# Exploring a minibinder against a putative sigma-54 factor

The target is the putative RNA polymerase sigma-54 factor of *Anaerofustis stercorihominis*.

Target sequence: MSKISKELNISRLEVRKYIYSIKCLNPKPLINIKMSEPVYINPDILLTYENNKWNIELNDNWINNYYISDYYLKMIDTSEDENLKMYFKEKLSKCRFILNSLEQRRNTILNITKVIIRRQEKYFRGNGKIVSMTLSEVADEIDMNVSTVSRAIKNKYMSSPIGIINMRDLFSSYVSYGEDIRLTPEDVKQKIKVIIEEENKKKPYSDDEIVNKLNDENINISRRTVSKYRKELNIPTSYNRKE

Starting binder: SEQKELYKEILEKLIKAIKKVIKSLQKKAKKTKNKKTKRIFKKEIKELQNQKKKYKKYENEENYEEALDYFFFLLTSNKLAAKILILIFKELLQ

This is the structural model for those sequences.
Amino acid sequence: MSKISKELNISRLEVRKYIYSIKCLNPKPLINIKMSEPVYINPDILLTYENNKWNIELNDNWINNYYISDYYLKMIDTSEDENLKMYFKEKLSKCRFILNSLEQRRNTILNITKVIIRRQEKYFRGNGKIVSMTLSEVADEIDMNVSTVSRAIKNKYMSSPIGIINMRDLFSSYVSYGEDIRLTPEDVKQKIKVIIEEENKKKPYSDDEIVNKLNDENINISRRTVSKYRKELNIPTSYNRKE
Amino acid sequence: SEQKELYKEILEKLIKAIKKVIKSLQKKAKKTKNKKTKRIFKKEIKELQNQKKKYKKYENEENYEEALDYFFFLLTSNKLAAKILILIFKELLQ
């Protein structure tokens, strides 16, 4: 370090100063937490509706302070000392990789949020209920893996005109019944109960036969789900129900 | 590949940085007399310990890319992750 600094006519302190002109985050609010006795959730995404437009902001202003000064990069590039040049270029390249990777993930979250808002517009305006939406559907729309979307929204909260919302809660695993009818697990359990109550006790319906009867009503659930709900209703297997 | 080695290097520095932040917060929690401030530090320590467990699990599974995805997505919303990032930059620039 001392040899390199001397060959460039730059003190070691000035070299460190140039490198630190990469704006490392001065973490504005790392300990800027007020003495808050009630625990408040700081939202990760800020959604507002103004002038007939949705505005989406990430609550991450601290990230905007990272950049590499072009002036210092030019100074290093024009250095006569190839060892110093390569040393700082390699270090800066790794830092740039990290910053670029962070920006890509930031854009991924924004794109996911845009799709969510478009699909849930009536809900976020207070004019409706959550529309059925899966991680797969959102992932397909932005051409990303479901796992990426899942990780991007994990433990993230959105501040919206209708309150603070856990982003994961916007995604449903509800059983579809027609385009506009949603059945809760309790609704499906009740249907299973009725099917079993109406069965021939000498030849009870198997779980597969119950699946088929529900499919006839456009309720598409797996045999495992039927078995799970039957057990939650304390109803024995077909073998054990047979009279 | 060279990209896999870079991910591995960054993850190793990330785990090292978390340990440093945990130690720093443990010292602050022990030193402070304010009950509310002490509780905040203990919460932050527990969060970082949970994060460290996840990163170590990824490291043991050699899932370096998924570990970095988790970290980069966490950075967009987690203030403690910012302190970790600063330490990673300091170590890279040594």
């Amino acid at each position: 370090m001392s040899k390199i600094s001397k060959e460039l006519n730059i003190s070691r302190l000035e070299v460190r100063k140039y490198i630190y002109s990469i704006k490392c985050l001065n973490p504005k609010p790392l300990i800027n937490i007020k003495m808050s006795e009630p625990v408040y959730i700081n939202p990760d995404i800020l959604l507002t509706y103004e002038n007939n437009k949705w505005n989406i902001e990430l609550n991450d202003n601290w990230i905007n302070n990272y950049y590499i000064s072009d002036y210092y990069l030019k100074m290093i590039d024009t250095s006569e000392d190839e060892n110093l040049k390569m040393y700082f270029k390699e270090k800066l390249s790794k830092c740039r990789f990290i910053l670029n990777s962070l920006e890509q993930r930031r854009n991924t979250i924004l794109n996911i949020t845009k799709v969510i808002i478009r699909r849930q517009e009536k809900y976020f305006r207070g004019n409706g209920k959550i529309v059925s939406m899966t991680l797969s559907e959102v992932a397909d729309e932005i051409d990303m893996n479901v796992s990426t979307v899942s990780r991007a929204i994990k433990n993230k909260y959105m501040s919206s005109p209708i309150g603070i919302i856990n982003m994961r809660d916007l995604f449903s695993s509800y059983v579809s019944y027609g385009e506009d009818i949603r059945l809760t697990p309790e609704d499906v359990k009740q249907k299973i109960k009725v099917i079993i109550e109406e069965e021939n006790k000498k030849k009870p319906y198997s779980d597969d036969e119950i699946v088929n009867k529900l499919n006839d009503e456009n309720i598409n659930i797996s045999r495992r789900t039927v078995s799970k709900y039957r057990k939650e209703l304390n109803i024995p297997t077909s073998y054990n129900r047979k009279e | 590949s060279e990209q896999k080695e870079l991910y591995k290097e960054i993850l190793e520095k990330l785990i090292k940085a978390i340990k440093k932040v945990i130690k720093s917060l443990q010292k602050k929690a022990k030193k402070t007399k304010n009950k509310k401030t002490k509780r905040i530090f203990k919460k932050e320590i527990k969060e970082l310990q949970n994060q460290k467990k996840k990163y170590k699990k990824y490291e043991n599974e050699e899932n370096y890319e998924e570990a970095l995805d988790y970290f980069f997505f966490l950075l967009t919303s987690n203030k403690l992750a910012a302190k970790i990032l600063i330490l990673i930059f300091k170590e890279l620039l040594q």

Every structure and binding outcome here comes from computation, not from experiment.

## 1. Position 90

What happens with glutamine in place of the binder's Lys90? The replacement is predicted to be harmless, but brings no gain. Lysine only grazes the target's Tyr20 and glutamine finds no lasting partner, so the starting design remains the current lead.

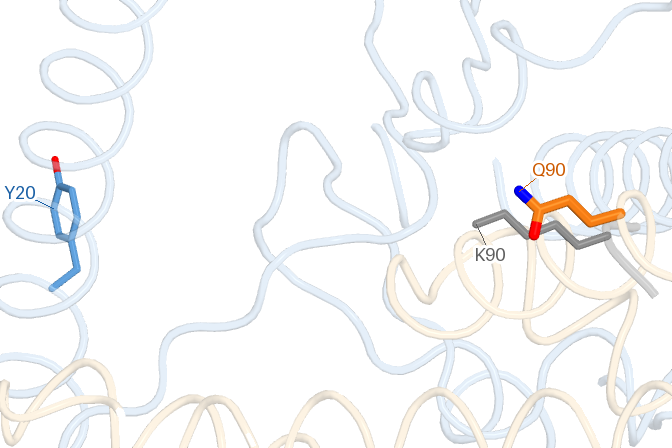
Glutamine (orange) in place of binder Lys90 (gray), with target Tyr20 (blue). Here and below, any dashes link polar atoms that lie close in one sampled model; the description keeps to bonds found in a majority of the models.

## 2. Positions 36, 69, 73 and 77

How does the binder fare with tyrosine in place of both Lys36 and Phe73, glycine in place of Asp69 and aspartate in place of Ser77? This set is predicted to be very harmful, and the mutant cannot be placed reliably on the target.

In the current lead, Asp69 forms salt bridges with target Arg105 and Arg151, while Phe73 nestles against those arginines and Ile109. Binder Ser77 touches target Asp44, which might repel another aspartate. No single replacement can be blamed.

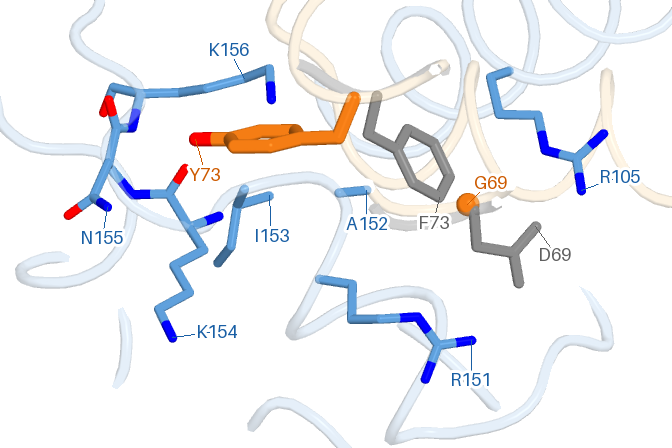
Tyrosine and glycine in place of Phe73 and Asp69, overlaid on the earlier pose, with target Arg105, Arg151 and Lys156.

## 3. Positions 44, 75, 77 and 85

What about lysine in place of Glu44, glutamine in place of Ser77 and methionine in place of both Leu75 and Leu85? Together they are predicted to be severely harmful, and no trustworthy complex emerges. Binder Leu75 normally rests on target Trp62 and Leu102, and binder Leu85 on target Tyr66. Flexible methionines may fit this hydrophobic patch less well, though the other replacements could matter too.

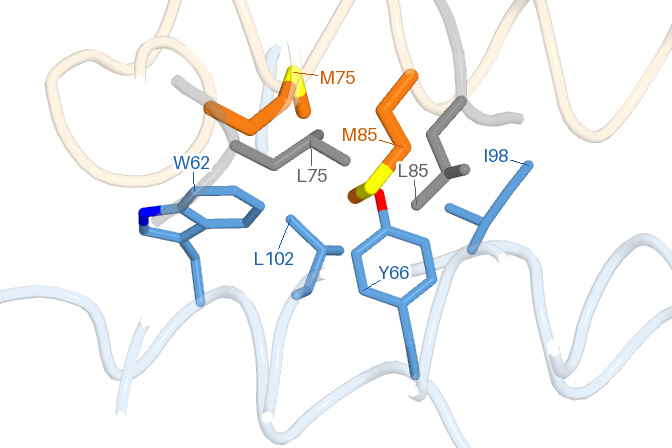
Methionines in place of Leu75 and Leu85, with target Trp62, Tyr66, Ile98 and Leu102.

## 4. Positions 6, 9, 73 and 93

What follows from isoleucine in place of Leu6, phenylalanine in place of Glu9, tyrosine in place of Phe73 and valine in place of Leu93? The combination is predicted to be harmful. Target Lys94 loses its packing with position 6 and its salt bridge with position 9. The tyrosine keeps most of the old ring's contacts but misses target Thr148, and the shorter valine no longer reaches target Cys95. These losses may add up.

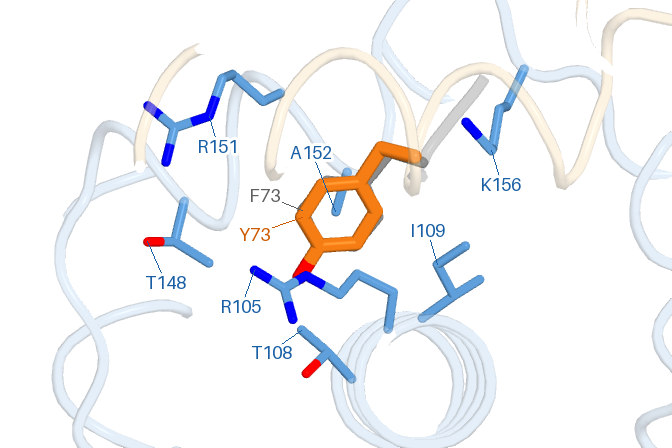
Tyrosine in place of Phe73, with target Arg105, Ile109, Thr148 and Arg151.

## 5. Position 73

And alanine in place of Phe73, alone? The prediction is that it is very harmful, leaving no dependable binding arrangement. The ring occupies a pocket lined by target Arg105, Thr108, Ile109, Thr148, Arg151 and Ala152. A methyl group cannot fill that space, which suggests the ring is an anchor.

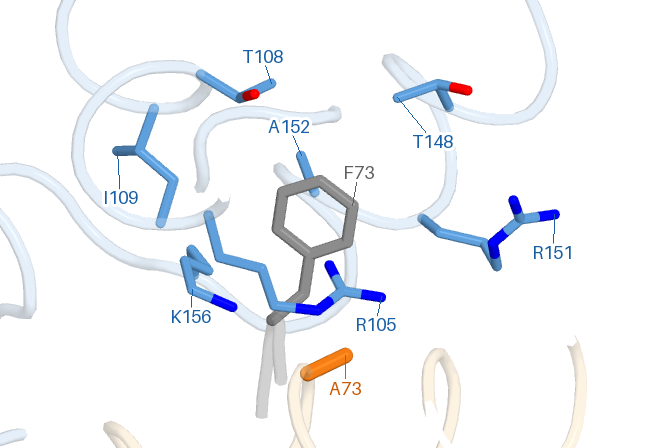
Alanine in place of Phe73, with target Arg105, Thr108, Ile109 and Arg151.

## 6. Position 82

What does arginine in place of Ala82 do? It is predicted to be helpful, and this mutant becomes the current lead. Both side chains touch target Trp62, but arginine's length and positive charge plausibly suit an aromatic ring better. Binder Leu85 also gains contact with that tryptophan, while binder Leu93 leaves target Ile19.

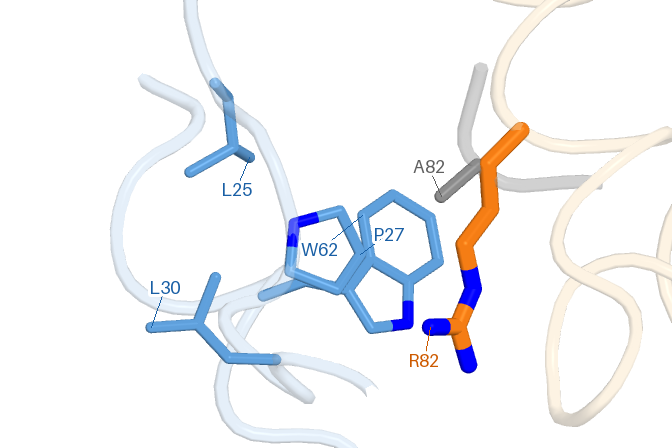
Arginine in place of Ala82, with target Leu25, Pro27, Leu30 and Trp62.

## 7. Positions 3, 44, 79 and 86

What should we expect from methionine in place of Gln3, asparagine in place of Glu44, proline in place of Lys79 and aspartate in place of Ile86? The set is predicted to be helpful, and all four join Arg82 in the current lead.

Met3 settles against target Phe97, which glutamine only brushes. Asp86 turns a faint contact with target Tyr66 into a hydrogen bond, although binder Leu85 loses target Trp62. Positions 44 and 79 have no persistent partner before or after. The credit cannot be divided among the replacements.

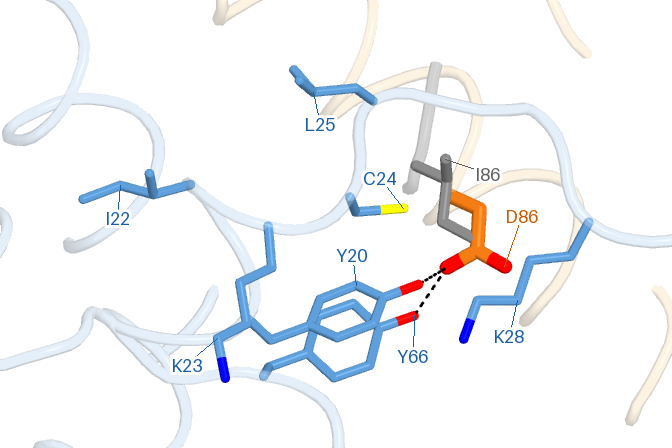
Aspartate in place of Ile86, with target Ile22, Lys23 and Tyr66.

## 8. Position 73

How does methionine in place of Phe73 compare? It is predicted to be strongly harmful. The backbone hydrogen bond to target Lys156 survives, but the pocket packing disappears. The binder shifts, and its Thr76 leaves target Ile109. Being hydrophobic is apparently not enough here.

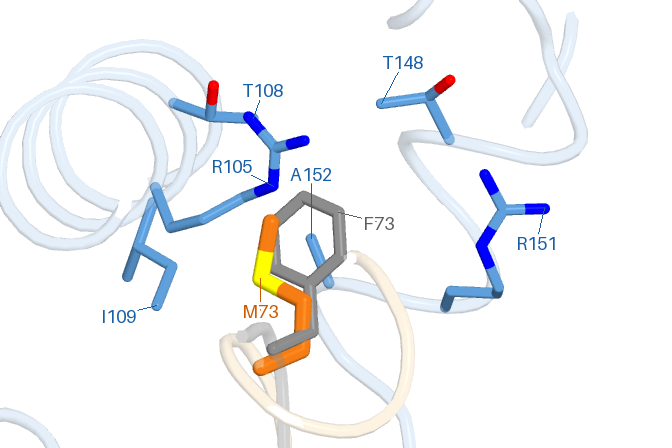
Methionine in place of Phe73, with target Arg105, Ile109 and Arg151.

## 9. Position 73

What of tryptophan in place of Phe73? Predicted to be helpful, it enters the current lead. It retains most pocket contacts, though not target Thr148 or the hydrogen bond to target Lys156. As the binder shifts, its Lys54 escapes the like charge of target Lys154. That relief, or a broader ring against the pocket's arginines, may explain the gain.

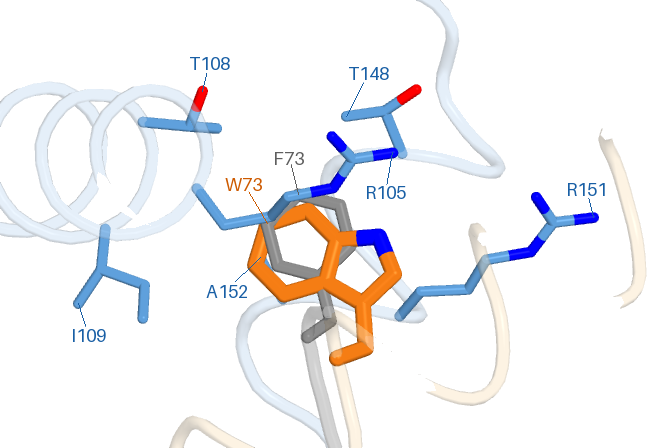
Tryptophan in place of Phe73, with target Arg105, Ile109 and Arg151.

## 10. Position 85

What comes of tyrosine in place of Leu85? This replacement is predicted to be very harmful. Leucine touches target Tyr66, whereas tyrosine also reaches Trp62, Ile98 and Leu102. However, the binder moves and its Phe89 loses target Ile98. The bulkier residue may disturb a good fit even while adding contacts.

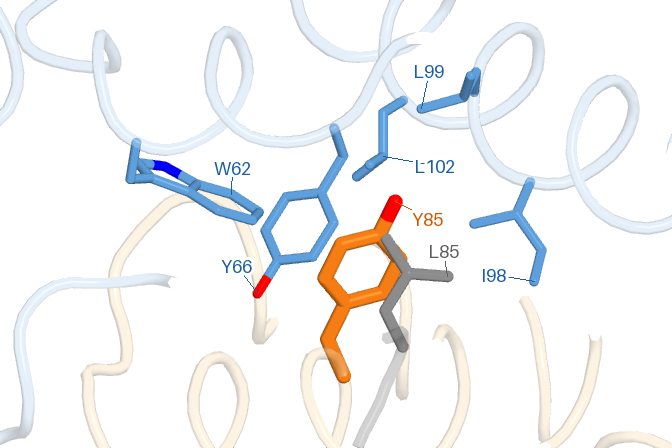
Tyrosine in place of Leu85, with target Trp62, Tyr66, Ile98 and Leu102.

## 11. Position 89

How about asparagine in place of Phe89? A severely harmful effect is predicted. Phenylalanine lies against target Tyr66, Cys95, Ile98 and Leu99. In the shifted complex, asparagine instead touches target Leu25 and hydrogen-bonds to the backbone of target Cys24, probably a poor exchange for hydrophobic packing.

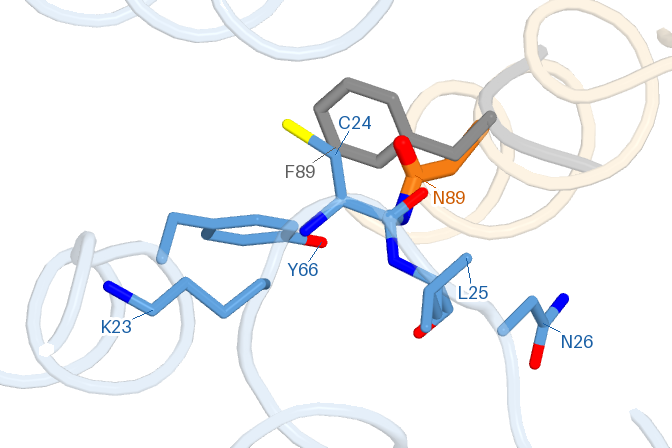
Asparagine in place of Phe89, with the old binder overlaid on the new pose beside target Cys24, Leu25 and Tyr66.

## 12. Position 44

What is the effect of arginine in place of Asn44? It is predicted to be harmless, and the current lead stands. Although the binder shifts, little seems at stake: asparagine only skims target Leu30, and arginine makes no consistent contact.

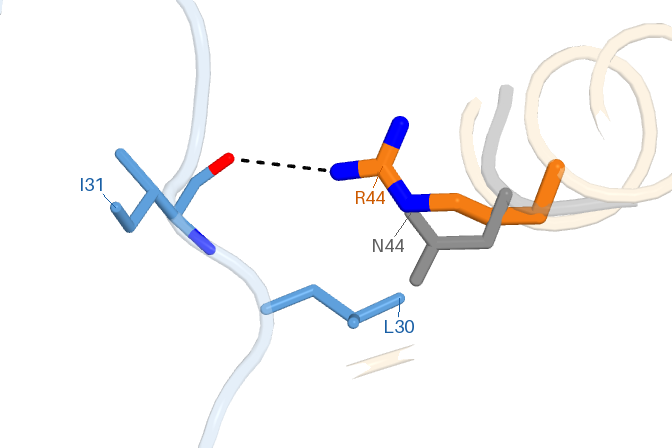
Arginine in place of Asn44, with target Leu30 and Ile31.

## 13. Position 73

Where does serine in place of Trp73 take us? The change is predicted to be harmful. Tryptophan's pocket packing gives way to glancing contacts with target Arg105 and Lys156. The binder moves, and its Glu66 loses a salt bridge to target Arg151. This fits a pocket that prefers a large ring.

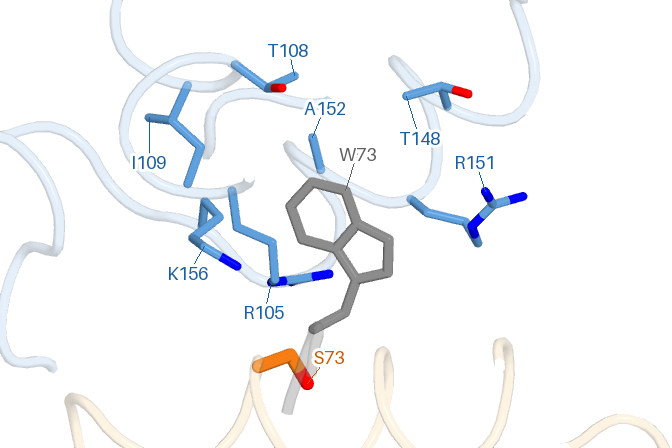
Serine in place of Trp73, with target Arg105, Ile109, Arg151 and Lys156.

## 14. Positions 72, 82, 86 and 92

What results from glycine in place of Phe72, phenylalanine in place of Arg82, serine in place of Asp86 and tryptophan in place of Leu92? Collectively, they are predicted to be harmful.

The binder shifts, with Phe82 adding target Ile63 and Tyr66 as neighbors and Trp92 adding target Ile98. But glycine gives up packing against target Ile98, Ser101 and Arg105, and serine loses the hydrogen bond to target Tyr66. The losses may outweigh the gains, and glycine may also loosen its helix.

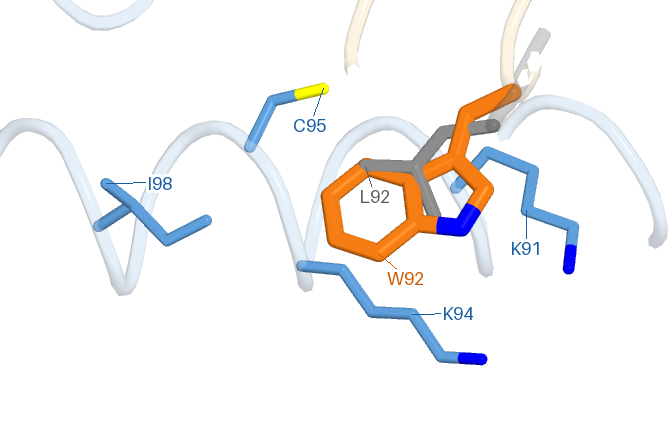
Tryptophan in place of Leu92, with target Lys91, Lys94, Cys95 and Ile98.

## 15. Position 92

And methionine in place of the binder's Leu92? This one is predicted to be harmless, leaving the current lead unchanged. Methionine keeps target Lys94, trades Cys95 for Ile98 and drops a backbone hydrogen bond to target Lys91, apparently an even exchange.

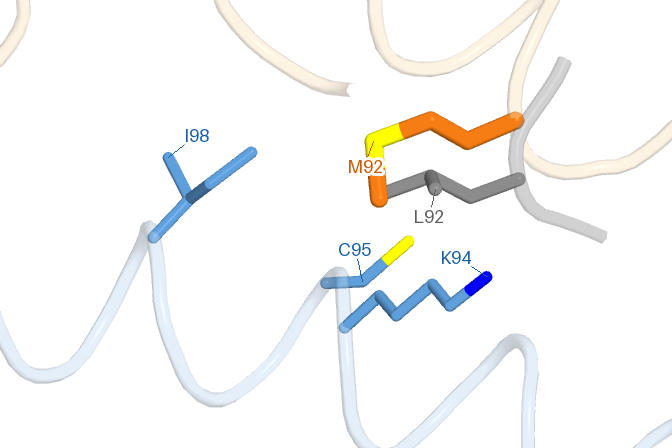
Methionine in place of Leu92, with target Lys94, Cys95 and Ile98.

## 16. Positions 9, 41, 89 and 93

How does a mutant fare with leucine in place of both Glu9 and Phe89, asparagine in place of Phe41 and phenylalanine in place of Leu93? These replacements are predicted to be harmful overall.

Leu9 cannot keep the salt bridge to target Lys94, and Leu89 misses target Leu99. As the binder shifts, Phe93 exchanges target Val15 and Ile19 for target Tyr72, Lys91 and Leu92. Position 41 stays off the interface, so its contacts reveal nothing about its share.

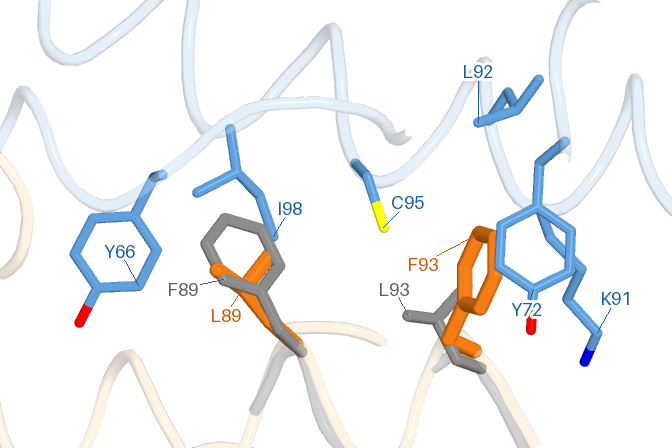
Phenylalanine and leucine in place of Leu93 and Phe89, with the old binder overlaid on the new pose beside target Tyr66, Tyr72 and Cys95.

## 17. Positions 9, 69, 89 and 92

What happens with glutamine in place of each of Glu9, Asp69 and Phe89, and aspartate in place of Leu92? The set is predicted to be very harmful, with no credible complex. It removes the charges that pair with target Lys94, Arg105 and Arg151, and makes hydrophobic residues beside target Cys95 polar. Either change could contribute.

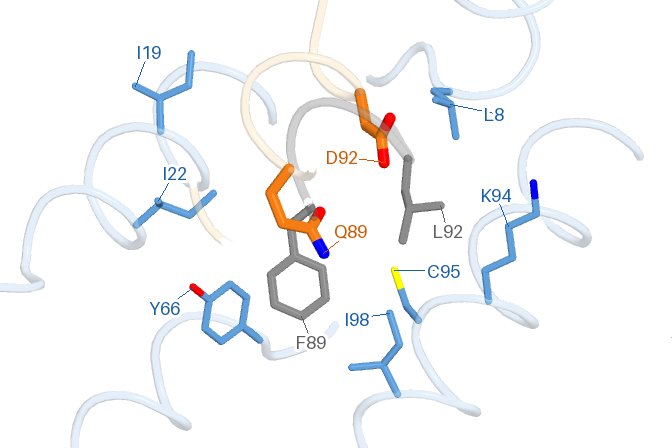
Glutamine and aspartate in place of Phe89 and Leu92, with target Tyr66, Lys94, Cys95 and Ile98.

## What the predictions favor

The best design is mutant 9, predicted to bind far better than the start. It carries Met3, Asn44, Trp73, Pro79, Arg82 and Asp86.

Final binder: SEMKELYKEILEKLIKAIKKVIKSLQKKAKKTKNKKTKRIFKKNIKELQNQKKKYKKYENEENYEEALDYFFWLLTSNPLARKILDLIFKELLQ

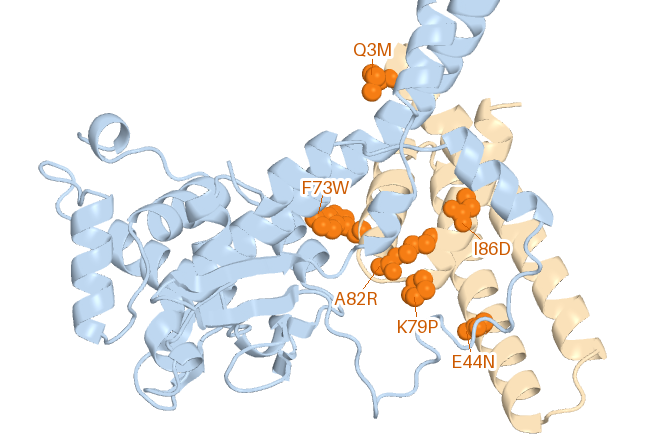
The final complex, with the target pale blue, the binder pale orange and side chains that differ from the start as orange spheres.

The predictions favor a large aromatic residue at binder position 73, against target Arg105, Ile109 and Arg151, with tryptophan the best tried. They also favor phenylalanine at 89 on the hydrophobic patch around target Cys95, leucine at 85 beside target Tyr66, and arginine at 82 against target Trp62.

Support is less direct for binder residues changed only in groups: Met3, Phe72 and Leu75 for hydrophobic packing, Glu9 and Asp69 for salt bridges, and Asp86 for hydrogen bonding. Positions 44, 90 and 92 tolerate the single replacements tried.

The predictions argue against small or flexible side chains at 73, a small polar one at 89 and a bulky ring at 85, even when new contacts appear.